A methionine sits in a cysteine-rich loop of the target, a bacterial 2Fe-2S iron-sulfur cluster-binding protein, and two helices of a 63-residue minibinder close around it. All structures and binding effects described here are computed, not measured.

Target sequence: MNADLANQTLGGKVQFEKSGLEASSEGDASLLEIAEASGLTPRHGCRMGICHQCSCRKTSGTVMNRLTGNTSGPGDESIQLCISIPHGPVAIDV

Starting binder: SSPEDDRLERDFRIALRLARELVEENGRGSELARRIFRLMVRIFGRVERVRAGIEEFRRFIES

Here is the predicted structure of the unmutated complex.
């Protein structure tokens, strides 16, 4: 059984570490859209990755950049909420 | 209109201005311009009141 291949689809559990909230997504919603659906109001501007107002810290997990199609590494790094789609479980400092 | 659509409409004004500046700097016919357009449709396309602006951007990057 190749459970690892099944885990490469978009979406996943999102831990919002600062607020203490948790959400889940199985689609291509961005972290910004997931946060707003959870009642959070993260800093943002253009929603398109141009203004960089939605940058925040991902402490763990992988995201896919909806503008480039590239995937992040699994660790601590800065990401843009508005263009990052969870690719498996992620934790972010929101 | 819904509060969510009102927020998206406000954000669209910012998004459109910045998107036009970005594609001028990188080339209107570039792959980046096309990706920006597709993302604009994905994010804002549900908001009827901004659809004319989205179409205007499409024509802008194709000119």

That methionine is the target's Met48, with Arg47 and Ile50 nearby. Each mutant is built on the running best, initially the starting binder, and compared with it. Edits always refer to binder positions.

## Mutant 1

True or false: L8Q/D11T/L32W is predicted to bind less tightly than the starting binder.

True, far less tightly, and no reliable complex emerges. Binder Leu8 and Asp11 originally rest against target Arg47, with Asp11 also forming a salt bridge to it and a hydrogen bond to target His44. Uncharged threonine cannot keep that bridge, one plausible cause.

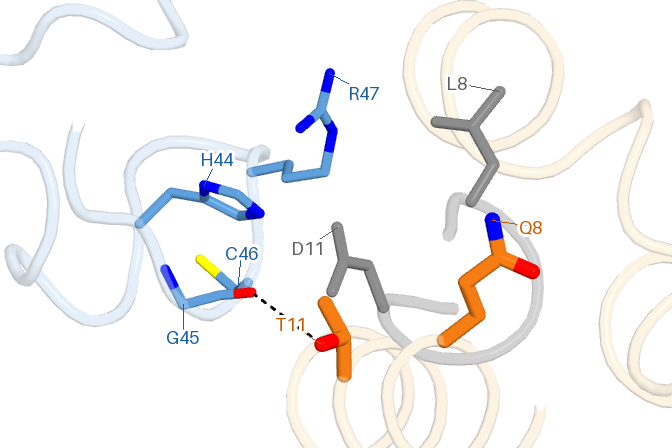
D11T and L8Q are shown with old side chains gray, new ones orange, and target residues, including His44 and Arg47, blue. Dashes in these pictures mark polar contacts in a single prediction; the text follows the consensus of the predictions, so the two can differ.

## Mutant 2

Is A19M/R42H/I43Y a good or bad idea for binding?

A bad idea: predicted binding drops sharply, leaving the binder's placement uncertain. Histidine probably forfeits binder Arg42's salt bridge with target Asp28, while tyrosine may crowd the spot where binder Ile43 meets target Arg47 and Met48.

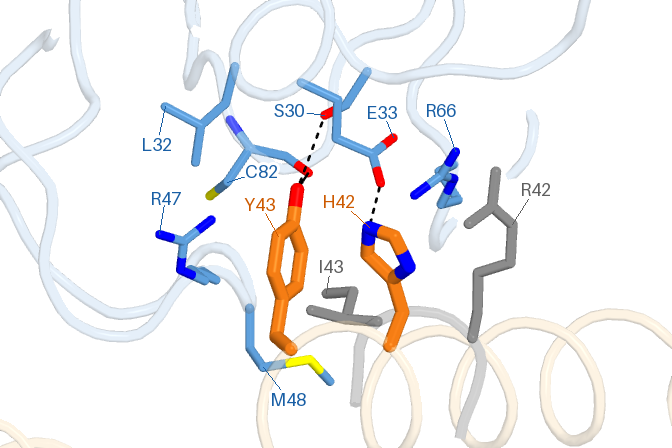
I43Y and R42H appear beside target Glu33, Arg47, Met48 and Arg66.

## Mutant 3

What happens to binding with L18K/R35W/R42L?

Modelled binding decreases greatly, with no dependable arrangement to inspect. Lysine brings a charge to where binder Leu18 covers target Ile50 and Cys51, which is likely costly. The arginines that bond to target Thr68 and Asp28 also disappear.

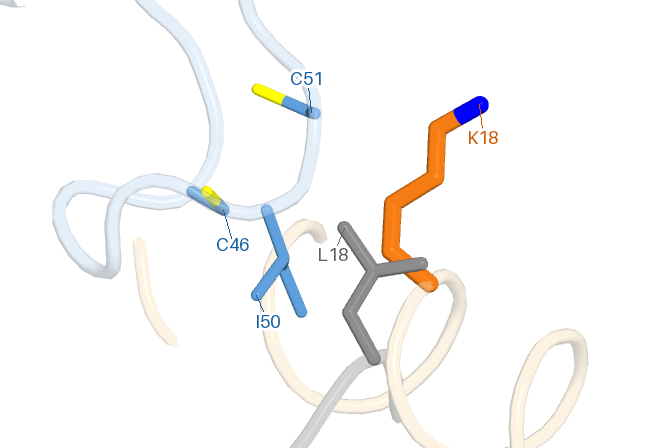
L18K appears with target Cys46, Ile50 and Cys51.

## Mutant 4

True or false: I14K/L39I/I43N is expected to bind less tightly than the running best.

False; it is predicted to bind more tightly and becomes the running best. Binder position 14 trades packing against target Cys46 for a hydrogen bond to target Gln53. Binder Ile39 keeps leucine's contacts with target Met48, Arg66 and Leu67.

Binder Asn43 replaces nonpolar packing with a hydrogen bond to the backbone of target Arg47, a reasonable fit because loops often leave backbone groups available. Binder Arg42 gains contacts with target Arg66 and the Asp28 backbone, though binder Asp11 loses its packing against Arg47. No single edit can claim the gain.

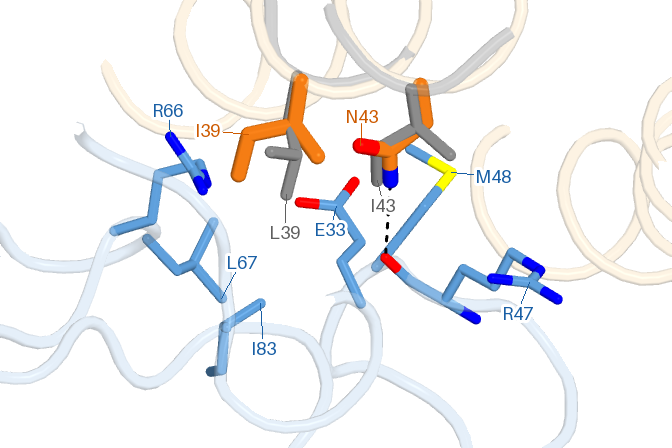
L39I and I43N appear near target Arg47, Met48, Arg66 and Leu67.

## Mutant 5

Is D11Y/A15W/I39Y good or bad for binding?

Bad: computed affinity falls steeply, and no convincing fit is found. Binder Asp11's charge is gone, and tryptophan may be too large where binder Ala15 nestles against target Cys46 and Met48.

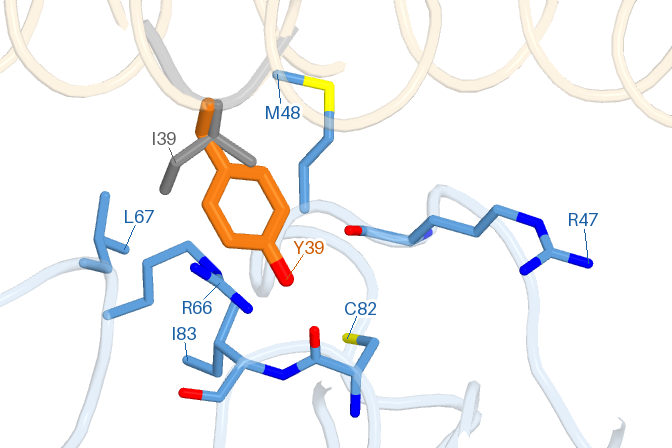
I39Y, laid onto the earlier design's pose, appears with target Met48, Arg66 and Leu67.

## Mutant 6

Suppose L32W/R35N/R42N is introduced. How does binding respond?

Predicted binding weakens greatly, and the new contacts cannot be trusted. In the running best, binder Arg42 forms salt bridges with target Asp28 and Glu33, which short, neutral asparagine cannot reproduce. The other edits may disturb packing against target Leu67.

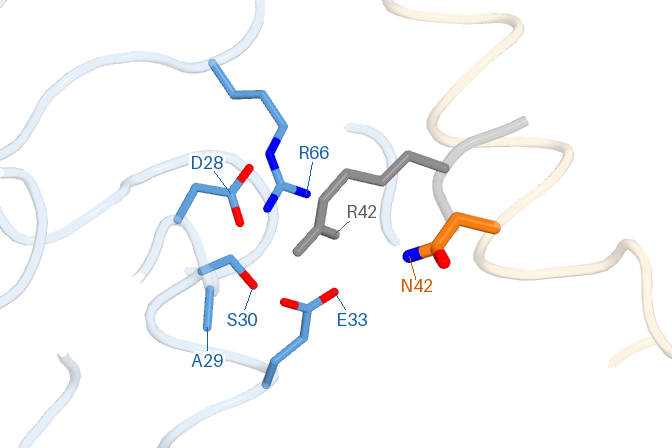
R42N appears with target Asp28, Glu33 and Arg66.

## Mutant 7

True or false: K14L/L18I/I36L loosens the modelled grip on the target.

False; predicted binding tightens, and these edits carry forward in the new running best. Binder Leu14 gives up lysine's hydrogen bond to lie against target Gly45, Cys46 and Cys51. Binder Ile18 reaches target Cys51 as well as Ile50, and binder Leu36 retains target Met48, Ile50 and Leu67 as partners.

Binder Asp11 also gains packing against target Gly45 and Arg47, and binder Arg35 regains a hydrogen bond to target Thr68's backbone. Fuller nonpolar coverage of the cysteine loop may explain the joint benefit.

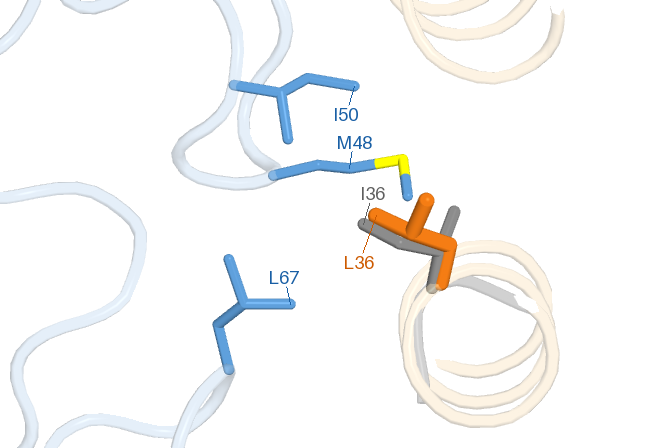
I36L appears among target Met48, Ile50 and Leu67.

## Mutant 8

L14F/A15G/L36D: good idea or bad idea for binding?

A bad one: expected affinity plunges, with no credible docking. Aspartate puts a charge into the greasy patch that binder Leu36 occupies, and glycine may destabilize the first helix while removing alanine's packing.

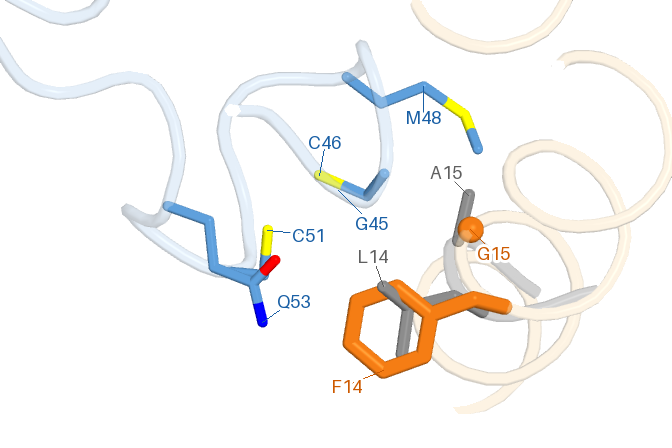
L14F and A15G appear with target Gly45, Cys46, Met48 and Cys51.

## Mutant 9

What does L8E/L14I/R42Y do to binding?

Predicted binding decreases heavily, and the complex is left unresolved. Losing binder Arg42's salt bridges is one suspect, but the leucines that meet target Arg47 and the cysteines change too.

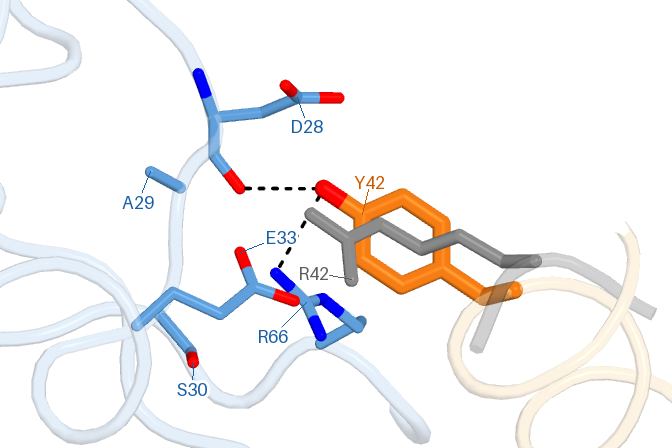
R42Y appears beside target Asp28, Glu33 and Arg66.

## Mutant 10

True or false: D11N/I39T/F44W has lower computed affinity than the running best.

True, much lower, and its placement is unreliable. Asparagine resembles binder Asp11 in shape but lacks the charge that complements target Arg47. Polar threonine and bulky tryptophan may also fit poorly around target Met48.

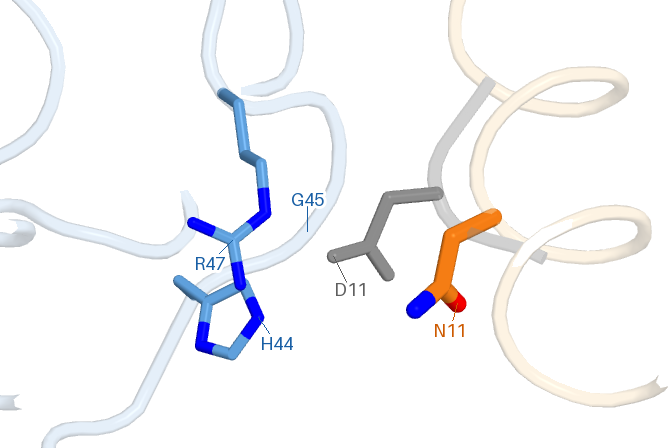
D11N, laid onto the earlier design's pose, appears with target His44, Gly45 and Arg47.

## Mutant 11

Does L22I/L32I/L36I help or hurt binding?

It hurts predicted binding badly. Binder Ile22 still meets target Ile50, and binder Ile32 now leans on target Leu67, but Ile36 loses that residue. Binder Leu14 also leaves target Cys46 and Cys51, and binder Asp11 leaves target Gly45. Moving a side chain's branch point apparently can unsettle packing across the interface.

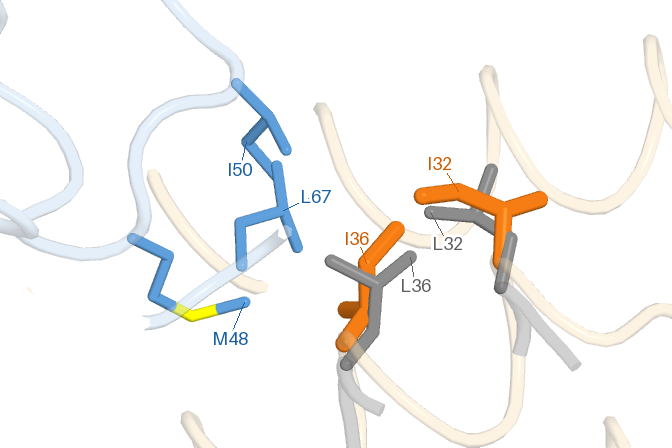
L36I and L32I appear with target Met48, Ile50 and Leu67.

## Mutant 12

If A15L/L36I/I39Q goes in, what happens to binding?

Modelled binding drops a long way, and no trustworthy structure results. All three positions touch target Met48 in the running best, so added bulk, altered branching and a polar amide could each spoil that enclosure.

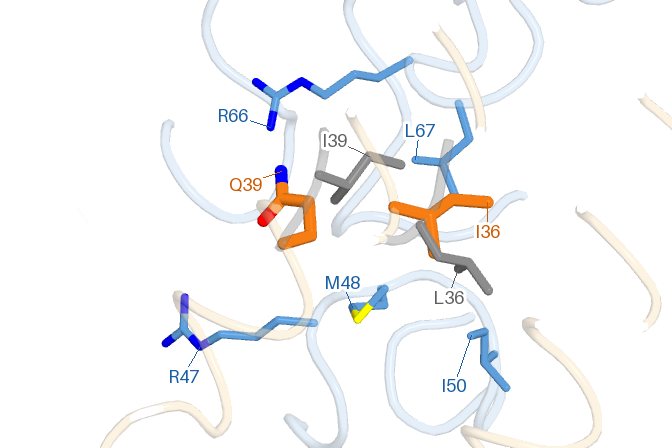
I39Q and L36I appear near target Met48, Ile50, Arg66 and Leu67.

## Mutant 13

True or false: D11S/A15Y/L36Y is predicted to hold the target less tightly.

True, by a wide margin, with no clear binding geometry. Serine cannot replace binder Asp11's salt bridge, and the tyrosines may overfill the space beside target Met48.

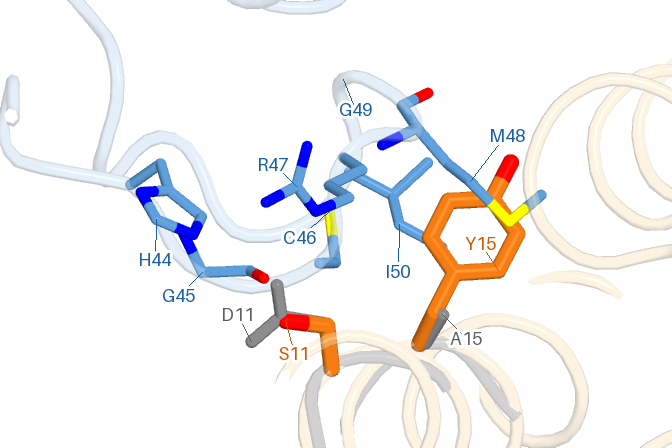
D11S and A15Y, laid onto the earlier design's pose, appear with target His44, Cys46, Arg47 and Met48.

## Mutant 14

Is L8W/R35I/L36Y a good or bad move for binding?

A bad move: computed binding falls sharply. The new aromatic residues keep the leucines' partners, but binder Ile35 cannot make arginine's hydrogen bonds to the backbone of target Leu67 and Thr68. Packing against target Gly45 and Cys51 also thins. These losses seem to outweigh a new salt bridge between binder Arg7 and target Glu36.

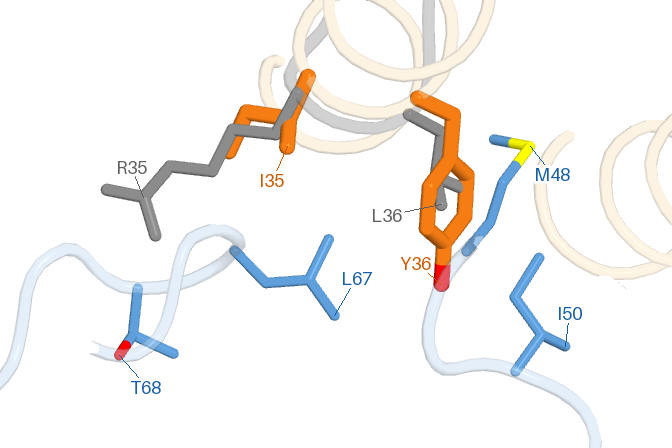
L36Y and R35I appear with target Met48, Ile50, Leu67 and Thr68.

## Mutant 15

How does binding change with I18L/R42E/F44Y?

It is predicted to decrease greatly. Binder Leu18 keeps isoleucine's partners, and binder Tyr44 adds a hydrogen bond to target Cys46's backbone. Binder Glu42 pairs with target Arg66, but sacrifices the bridges to target Asp28 and Glu33 and sits close to Asp28's negative charge, probably an unfavorable exchange.

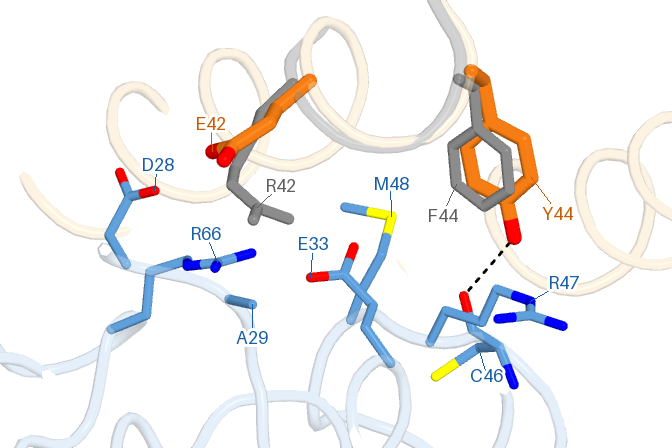
R42E and F44Y appear with target Asp28, Glu33, Cys46, Met48 and Arg66.

## Mutant 16

True or false: D11E/I18M/R42Y binds less tightly than the running best in the prediction.

True, far less tightly. Binder Glu11 preserves aspartate's polar bonds but not its packing, and binder Met18 keeps the same partners. Binder Tyr42 hydrogen-bonds to target Glu33 without forming salt bridges, while binder Phe44 loses target Met48. Both lost charge pairing and looser packing may contribute.

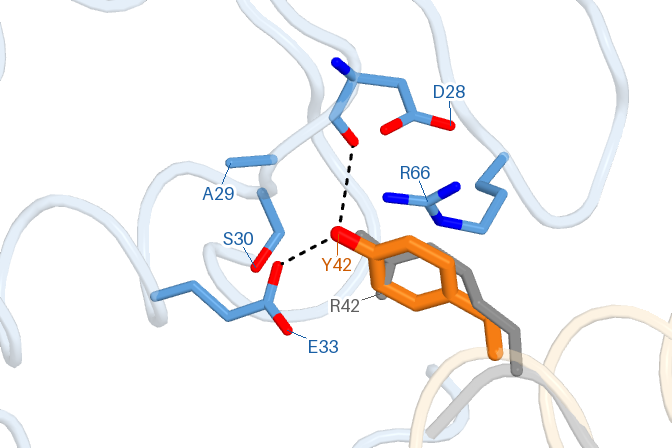
R42Y appears with target Asp28, Ser30, Glu33 and Arg66.

## What the target favors

The best design is mutant 7, which differs from the start by I14L/L18I/I36L/L39I/I43N. Its interface is modelled with confidence, and it is predicted to bind far better than the starting binder.

Final sequence: SSPEDDRLERDFRLALRIARELVEENGRGSELARRLFRIMVRNFGRVERVRAGIEEFRRFIES

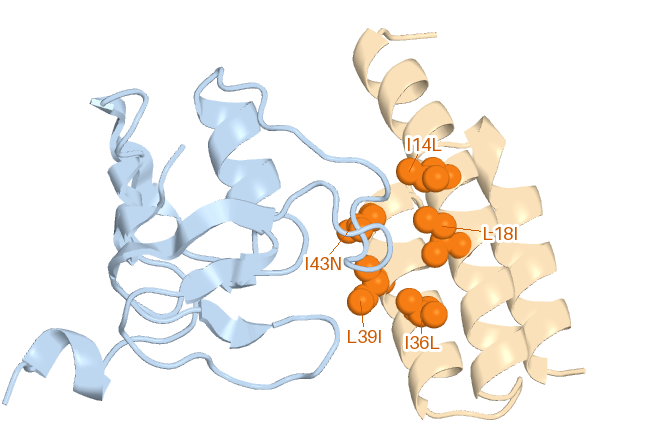
The whole final complex shows the target in pale blue, the binder in pale orange, and side chains that differ from the start as orange spheres.

Because every mutant combines edits, preferences at single positions remain inferences. The predictions favor a closely fitted nonpolar core: binder Ala15, Leu36, Ile39, Met40 and Phe44 around target Met48, with binder Leu14, Ile18 and Leu22 covering the target's Cys46, Ile50 and Cys51.

Around that core, they favor specific polar partners. Binder Asp11 supplies a short acid for target His44 and Arg47, binder Arg42 offers a long positive side chain to target Asp28 and Glu33, and binder Arg35 and Asn43 hydrogen-bond to the target backbone.

The predictions argue against removing the charges at 11 and 42, enlarging Ala15, or placing charges at 18 or 36. Even swaps between leucine and isoleucine deserve care, since shape appears to matter here alongside hydrophobicity.